Fitting a Minibinder to a Helical Hydrolase Surface

The surface our binder covers is almost entirely helical: a stretch of aromatic and aliphatic side chains, with charged residues at its margins. It belongs to L-2-amino-thiazoline-4-carboxylic acid hydrolase from Desulfobacterales. The binder has 63 residues and lays two helices across it.

Target sequence: MEQAIPIEECAKQRLQVLVYAFTLFTKNLMEEGVDREKVKRASDKVWTIMGGLAAEQMKPLFGESITIASLEQVGAIAEQVHGIEVKRETSESGIRTEFIECPWQKATTELNVPKDWRFCATGHVAFTETLFKGLNPKSSYKLTKAMPDGDQICEGITSV

Starting binder: GRLLSPSEFLSKAVKQFREAFEEFAEEDGDDPDTDSYIFFGFLFFFLYFLLYFYDVILRFLRR

Predicted complex (target, then binder):
């Protein structure tokens, strides 16, 4: 049997495995007594590197003029890579992104990770701000609502 | 700018991770074995994740 499931579903399953493994790794560090702030600092640094590398790879795709419409497309690619389902409202002045489905939130919930051990909000900002700034230094990104902080959804605001 | 080959992309990623580890170890300074374990554990998972990201970009180009 050459292929039991579609390629797209296989990619989704691989993402889920990686998200679970990552979540277990960070949970286990803190269960073994590694300082929470040290794990957070390392996580944020790594997400920052990821954002910068993503920006370098995406620059050739969008040319010299990075607009709010360009950042909308960039965000959509990043969300697809991270398995995140969103609703988006885009205007001339900015983008409001509502994060509907997040495998990172699901994994932390399913693996019973305490909320104060969850760094997805700061990692998300580190990645996304670095990515957008790397493409357009005038851009700004804020996470205005975060589920680890007790909100019902995550919400981000992008402006230029 | 041009799209980097997979080997160029990975080499650049490893270089940036190494530089960030040196900064992280300088900031913390107390337990280099634990620092090394944390950071290179993240590096291991994120190298696989970066390859997924690279594959998505290549698929986007071919639409």
């Amino acid at each position: 049997m050459e292929q039991a499931i579609p390629i797209e579903e296989c990619a989704k399953q691989r993402l889920q495995v990686l998200v679970y493994a990552f979540t277990l790794f960070t949970k286990n560090l803190m269960e073994e007594g590694v300082d929470r702030e040290k794990v957070k600092r390392a996580s944020d640094k790594v997400w920052t590197i990821m954002g910068g590398l993503a920006a370098e790879q995406m620059k050739p795709l969008f040319g010299e003029s990075i607009t709010i419409a360009s950042l909308e497309q960039v965000g959509a690619i990043a969300e697809q890579v991270h398995g995140i389902e969103v609703k988006r409202e885009t205007s001339e002045s900015g983008i409001r992104t509502e994060f509907i489905e997040c495998p990172w939130q699901k994994a932390t919930t399913e693996l019973n990770v305490p909320k104060d051990w969850r760094f997805c909000a700061t990692g998300h900002v580190a990645f996304t701000e670095t990515l957008f700034k790397g493409l357009n230094p005038k851009s700004s990104y804020k996470l205005t609502k975060a589920m680890p902080d007790g909100d019902q959804i995550c919400e981000g605001i992008t402006s230029v | 700018g041009r799209l980097l080959s997979p080997s160029e992309f990975l080499s650049k990623a490893v270089k940036q991770f190494r530089e960030a580890f040196e900064e992280f170890a300088e900031e913390d300074g107390d337990d280099p074995d634990t620092d090394s374990y944390i950071f290179f554990g993240f590096l291991f998972f994120f190298l696989y994740f970066l390859l997924y990201f690279y594959d998505v970009i290549l698929r986007f180009l071919r639409r």

All structures and binding outcomes here are computed predictions, not assay results. Mutations are always in the binder, and each mutant is built on and compared with the template, the best design so far.

The first mutant, A20S with Y52W and F53N, is a step backward in predicted binding. Binder A20 and Y52 contribute little contact, but F53 rests against target A54, M58 and V81, a nonpolar patch that probably suits an amide poorly. The mutant cannot be placed reliably on the target, so this remains an inference.

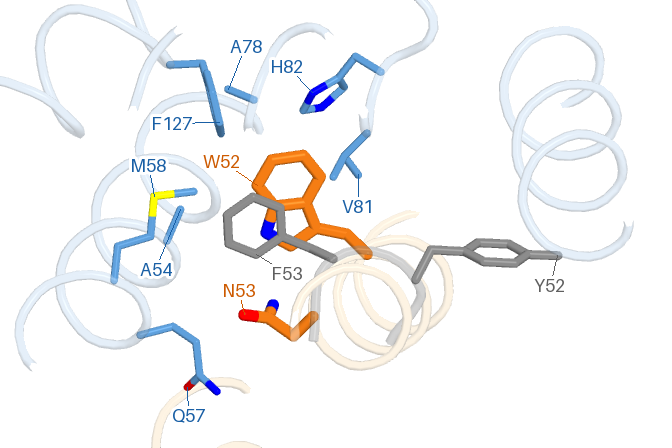
Y52W and F53N near target A54, M58 and V81, with old side chains gray, new ones orange and target residues blue. The close-ups each come from a single predicted structure, whose polar contacts are dashed; the text follows the consensus of the predictions, so the two can differ.

With F17Y, F42L and F46Y, the binder is expected to bind less readily. In the template, F17 meets target V46 and I49, F42 nestles among target F22, F25, T26, A42, S43 and V46, and F46 reaches target W47 and M50. Adding hydroxyls and removing a ring may spoil this largely nonpolar packing, though no dependable model of the complex emerges.

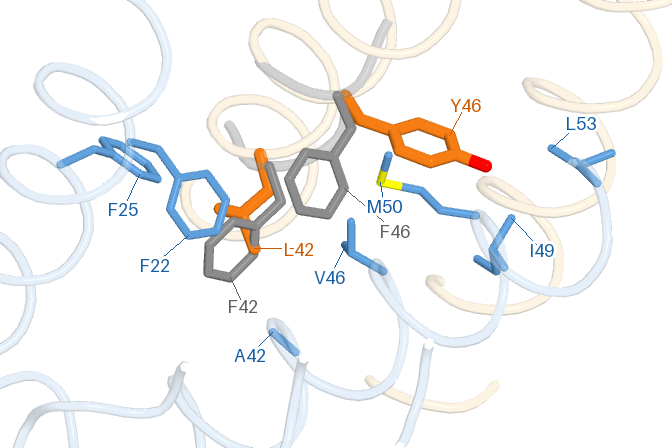
F42L and F46Y beside target F22, F25, V46 and M50.

Against the template, L4F, F17H and F42L are predicted to make a poorer binder. Binder L4, in a loop, only grazes target Q57, so the more polar residue at 17 and the smaller one at 42 are likelier causes. Again the binding geometry is too uncertain to show new contacts.

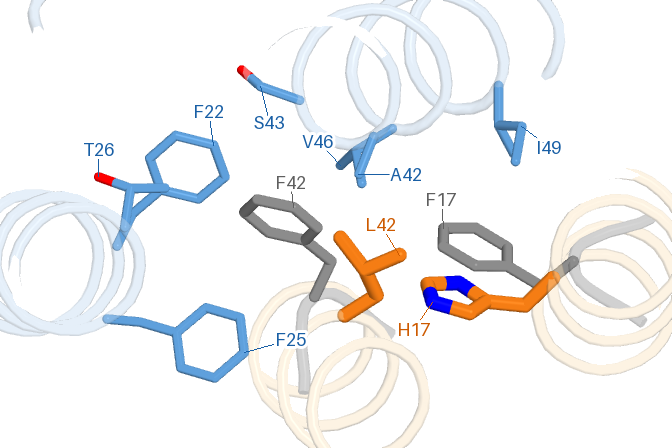
F42L and F17H with target F22, F25, V46 and I49.

The combination F40G, F46G and F49M leaves the modelled hold neither tighter nor looser. Binder F40 has no steady partner to lose, while glycine at 46 gives up packing against target F22, V46, W47 and M50. Methionine at 49 keeps target M50 and H82 and trades L15, W47 and W104 for L18. The contacts do not explain why so much loss is tolerated. The starting design remains the template.

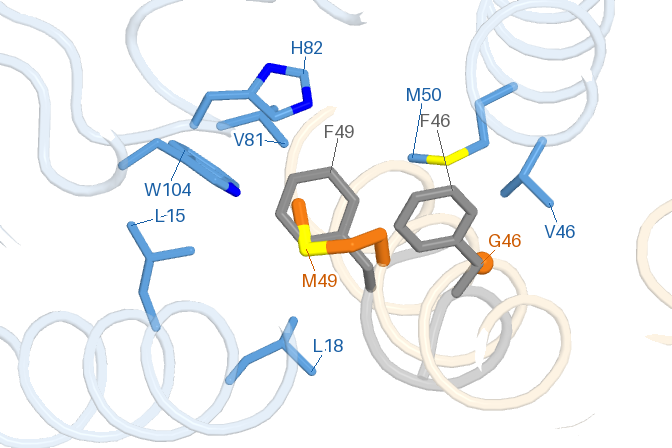
F49M and F46G among target L18, V46, M50, H82 and W104.

Carrying L4M, Y52H and F60Y, the computed complex appears more stable. Where tyrosine had no lasting contact, binder H52 hydrogen-bonds to target R14 and the backbone of V81, and lies against L15, L18 and V81. A compact ring that can both donate and accept hydrogen bonds plausibly suits this mixed site. Binder M4 settles against target E56 and Q57, with a backbone hydrogen bond to Q57, while Y60 keeps target I77 but loses target L61. No single mutation can take the credit, and all three enter the template.

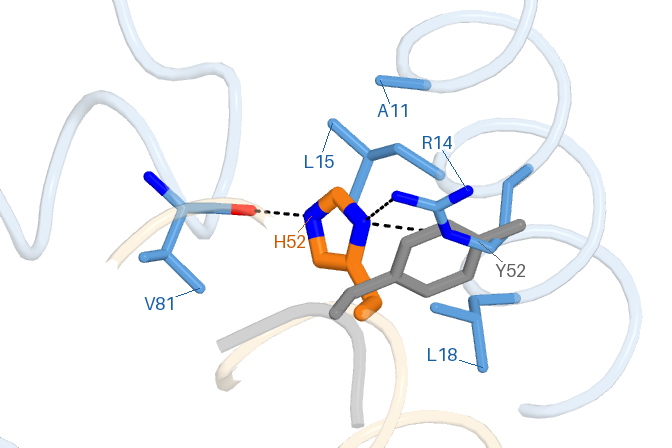
Y52H beside target R14, L15, L18 and V81.

In predicted binding, Y37V with F42L and H52D is a large step backward. Valine at 37 scarcely reaches target F25 and L29, which the tyrosine covered, and leucine at 42 loses target T26 and S43. Aspartate at 52 keeps none of the histidine's contacts, despite the positive charge of target R14 nearby. Weakening several sites along the second helix at once may account for the size of the drop.

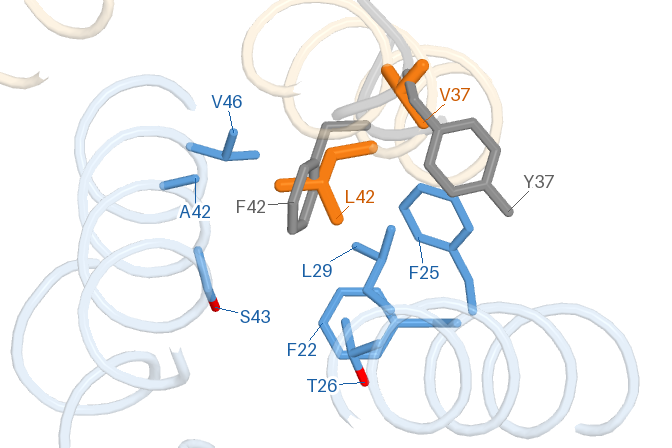
F42L and Y37V with target F22, F25, T26 and L29.

Given L3E, Q16R and F24A, the binder is predicted to bind far less readily. In the template, L3 touches target Q57 and L61, Q16 lies on target L53, and F24 spans target K38, R41, A42 and K45. The mutant has no trustworthy placement, but we can suspect the new charges beside leucines, or the loss of a ring that can cover the carbon stems of lysine and arginine.

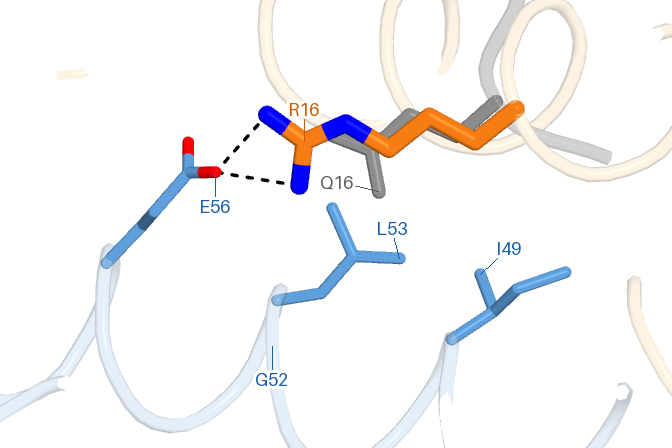
Q16R near target I49, L53 and E56.

G41F, F42N and F49M are predicted to leave a much poorer binder than the template. The new ring at 41 reaches target F22 and F25, where glycine offered almost nothing. However, asparagine at 42 retains only target V46, and methionine at 49 loses target W47, V81 and H82. Since F49M was tolerated in an earlier combination, suspicion falls on the other two: a ring next door apparently cannot replace F42.

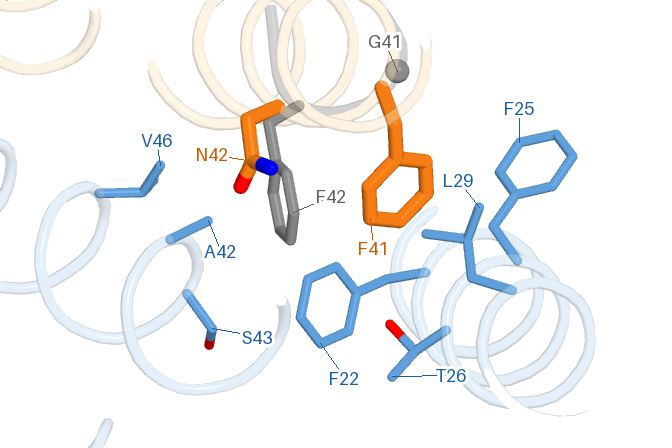
F42N and G41F facing target F22, F25 and V46.

The changes D35S, Y48D and R59N make the computed hold much looser. Serine at 35 loses a salt bridge to target K38, and asparagine at 59 loses both packing on target I7 and a hydrogen bond to its backbone. Aspartate at 48 stays against target L18 and forms a salt bridge with R14, but binder H52 loses its hydrogen bond to target V81. The new charge pair seems unable to repay these losses.

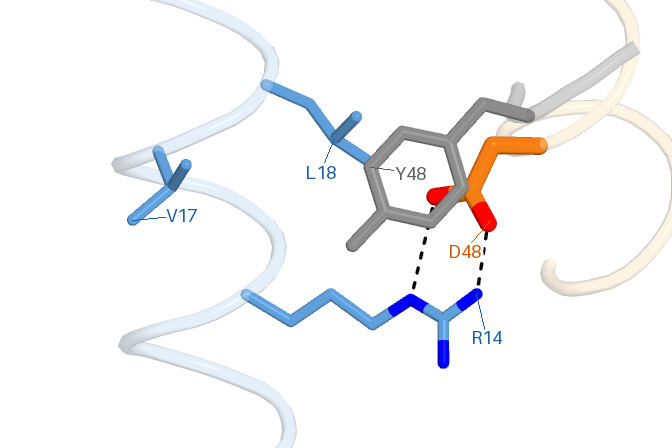
Y48D beside target R14, V17 and L18.

With F45Y alone, the modelled complex appears less stable. In the current template, F45 sits among target L18, F22, V46, W47, M50 and W104, whereas tyrosine lies against target A21 and F25. Burying a hydroxyl without a hydrogen-bond partner is costly, which may be why the ring leaves the pocket.

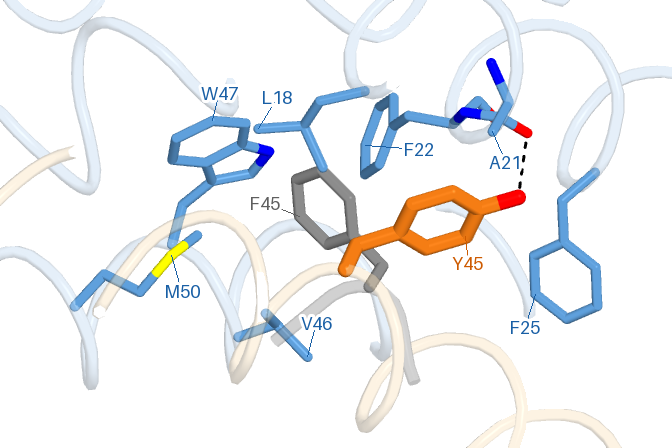
F45Y with target L18, A21, F22, F25, W47 and M50.

For predicted binding, D28N with H52W is a setback. Asparagine at 28 turns a salt bridge with target R41 into a hydrogen bond. Tryptophan at 52 touches only target L15 and loses the hydrogen bonds to R14 and V81, suggesting that the larger ring cannot take up the histidine's position.

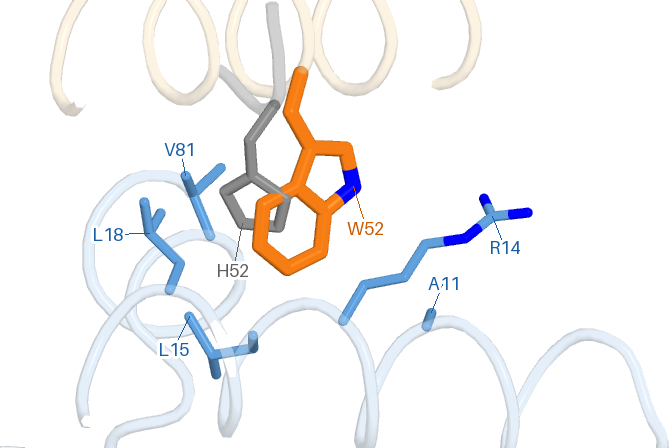
H52W near target R14, L15, L18 and V81.

Bearing G41A and F42L, the binder is expected to engage the target less readily. Alanine at 41 improves contact with target F25, but leucine at 42 again falls short of target T26 and S43. This hints that hydrophobicity is not enough at 42 and that the ring's reach matters, although the alanine could share the blame.

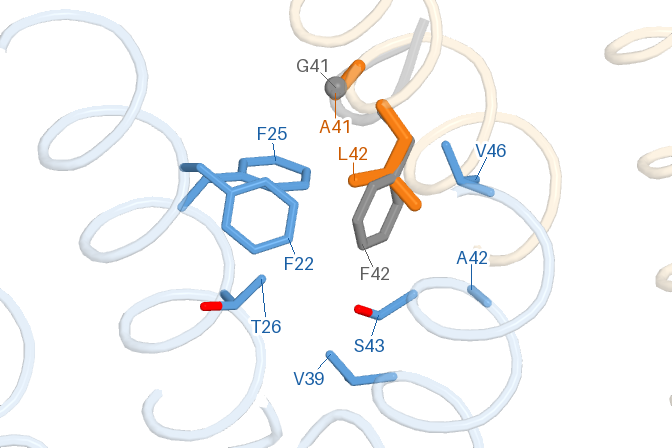
F42L and G41A among target F22, F25, T26, S43 and V46.

Relative to the template, E27N and D55N are predicted to give a poorer binder. Binder E27 forms a salt bridge with target K45, and binder D55 with target R14. Neither asparagine holds a steady contact, and binder F24 also slips off target R41 and K45. At least one of these acids seems useful.

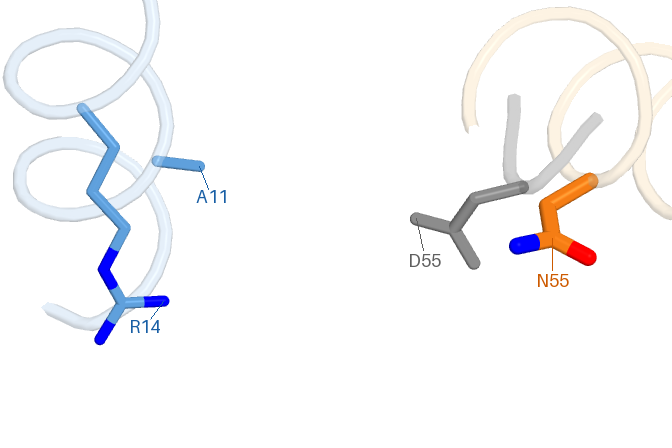
D55N beside target A11 and R14.

Together, F46G, H52W and F53I loosen the predicted hold. Glycine at 46 surrenders packing on target I49, M50 and L53. Tryptophan at 52 touches target L15 and V81 without the histidine's hydrogen bonds. Isoleucine at 53 keeps target V81 and gains F127, but leaves A54, Q57 and M58. Given the earlier tolerance of F46G, positions 52 and 53 are the likelier causes.

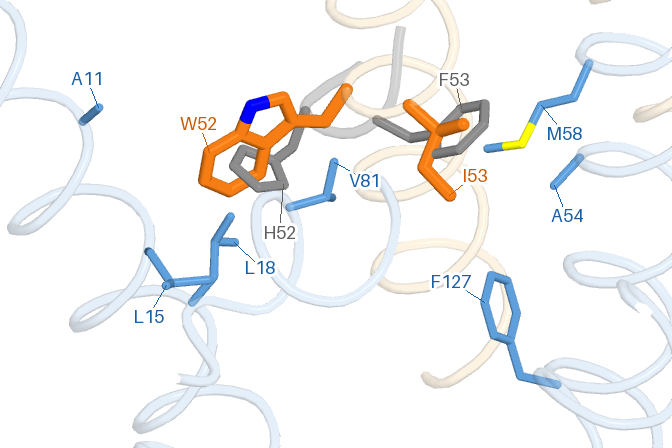
F53I and H52W with target L15, A54, M58, V81 and F127.

Carrying E23Q, the computed complex appears more stable than the template. Glutamate forms a salt bridge with target K45, which glutamine merely brushes, while binder D28 gains a backbone hydrogen bond to target K38. A small adjustment at the end of the first helix may be responsible, but the contacts do not fully explain the gain. E23Q joins the template.

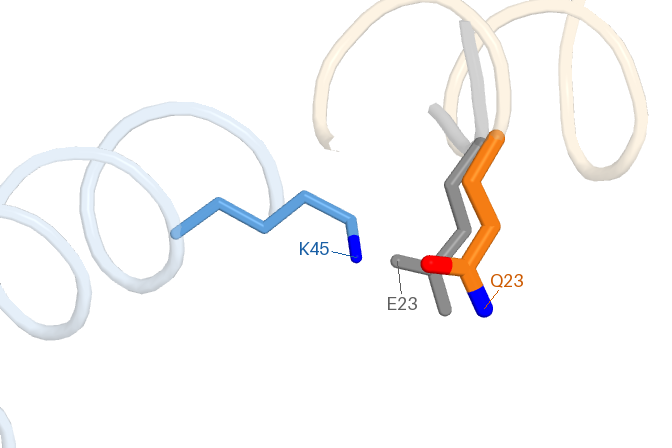
E23Q next to target K45.

In terms of predicted binding, Y37E with F46G is an improvement. Glutamate at 37 keeps target L29, loses F25 and sits near the like charge of target E32. Glycine at 46 gives up packing on target V46, I49, M50 and L53. Neither looks helpful locally, but binder F17 gains target I49 and M50, and binder F49 exchanges target W104 for F127. Removing the ring at 46 may let its neighbors settle, though the two mutations cannot be separated. Both are kept.

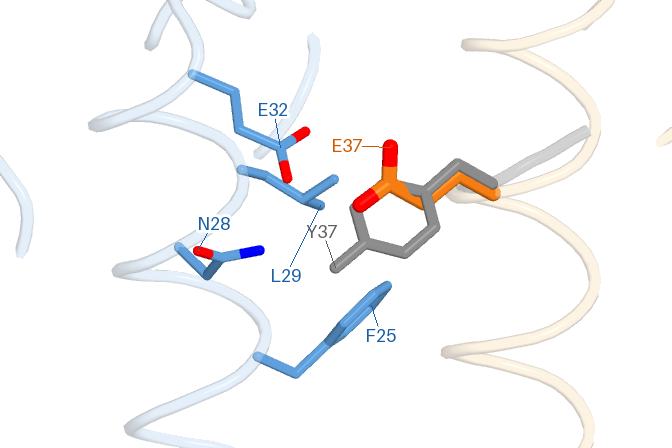
Y37E near target F25, N28, L29 and E32.

The best design overall thus carries L4M, E23Q, Y37E, F46G, Y52H and F60Y, and its predicted binding is far better than that of the starting design.

Final binder: GRLMSPSEFLSKAVKQFREAFEQFAEEDGDDPDTDSEIFFGFLFFGLYFLLHFYDVILRYLRR

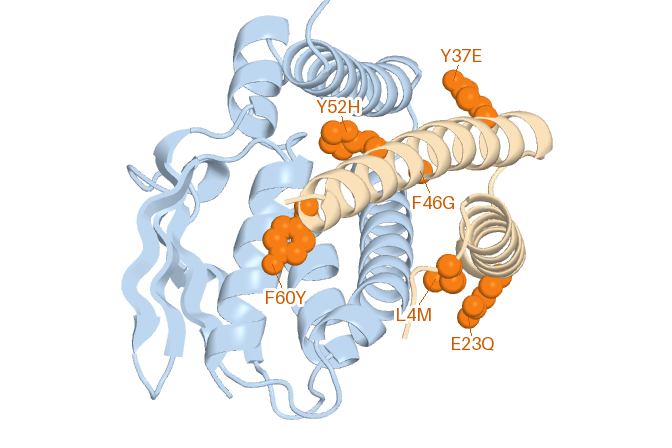
The whole final complex, with the target pale blue, the binder pale orange and side chains that differ from the start as orange spheres.

What the predictions favor on this target is an aromatic core along the binder's second helix. They prefer phenylalanine to tyrosine at 45, against target F22, W47 and M50. They also appear to favor phenylalanine at 42, beside target F25 and V46, and at 53, beside target M58 and V81: every mutant replacing either does worse, though always with other mutations present. Binder F17, F24 and F49 extend this packing, while position 46 can do without a side chain.

Around that core, the favored designs have histidine at 52 to link target R14 and V81, methionine at 4 against target Q57, and aspartates at 28, 35 and 55 facing target R41, K38 and R14, respectively. The predictions argue against polar groups in the core, smaller residues at 42 or 53, and tryptophan or aspartate at 52. They also warn against assuming that every salt bridge helps, since at binder position 23 they prefer neutral glutamine.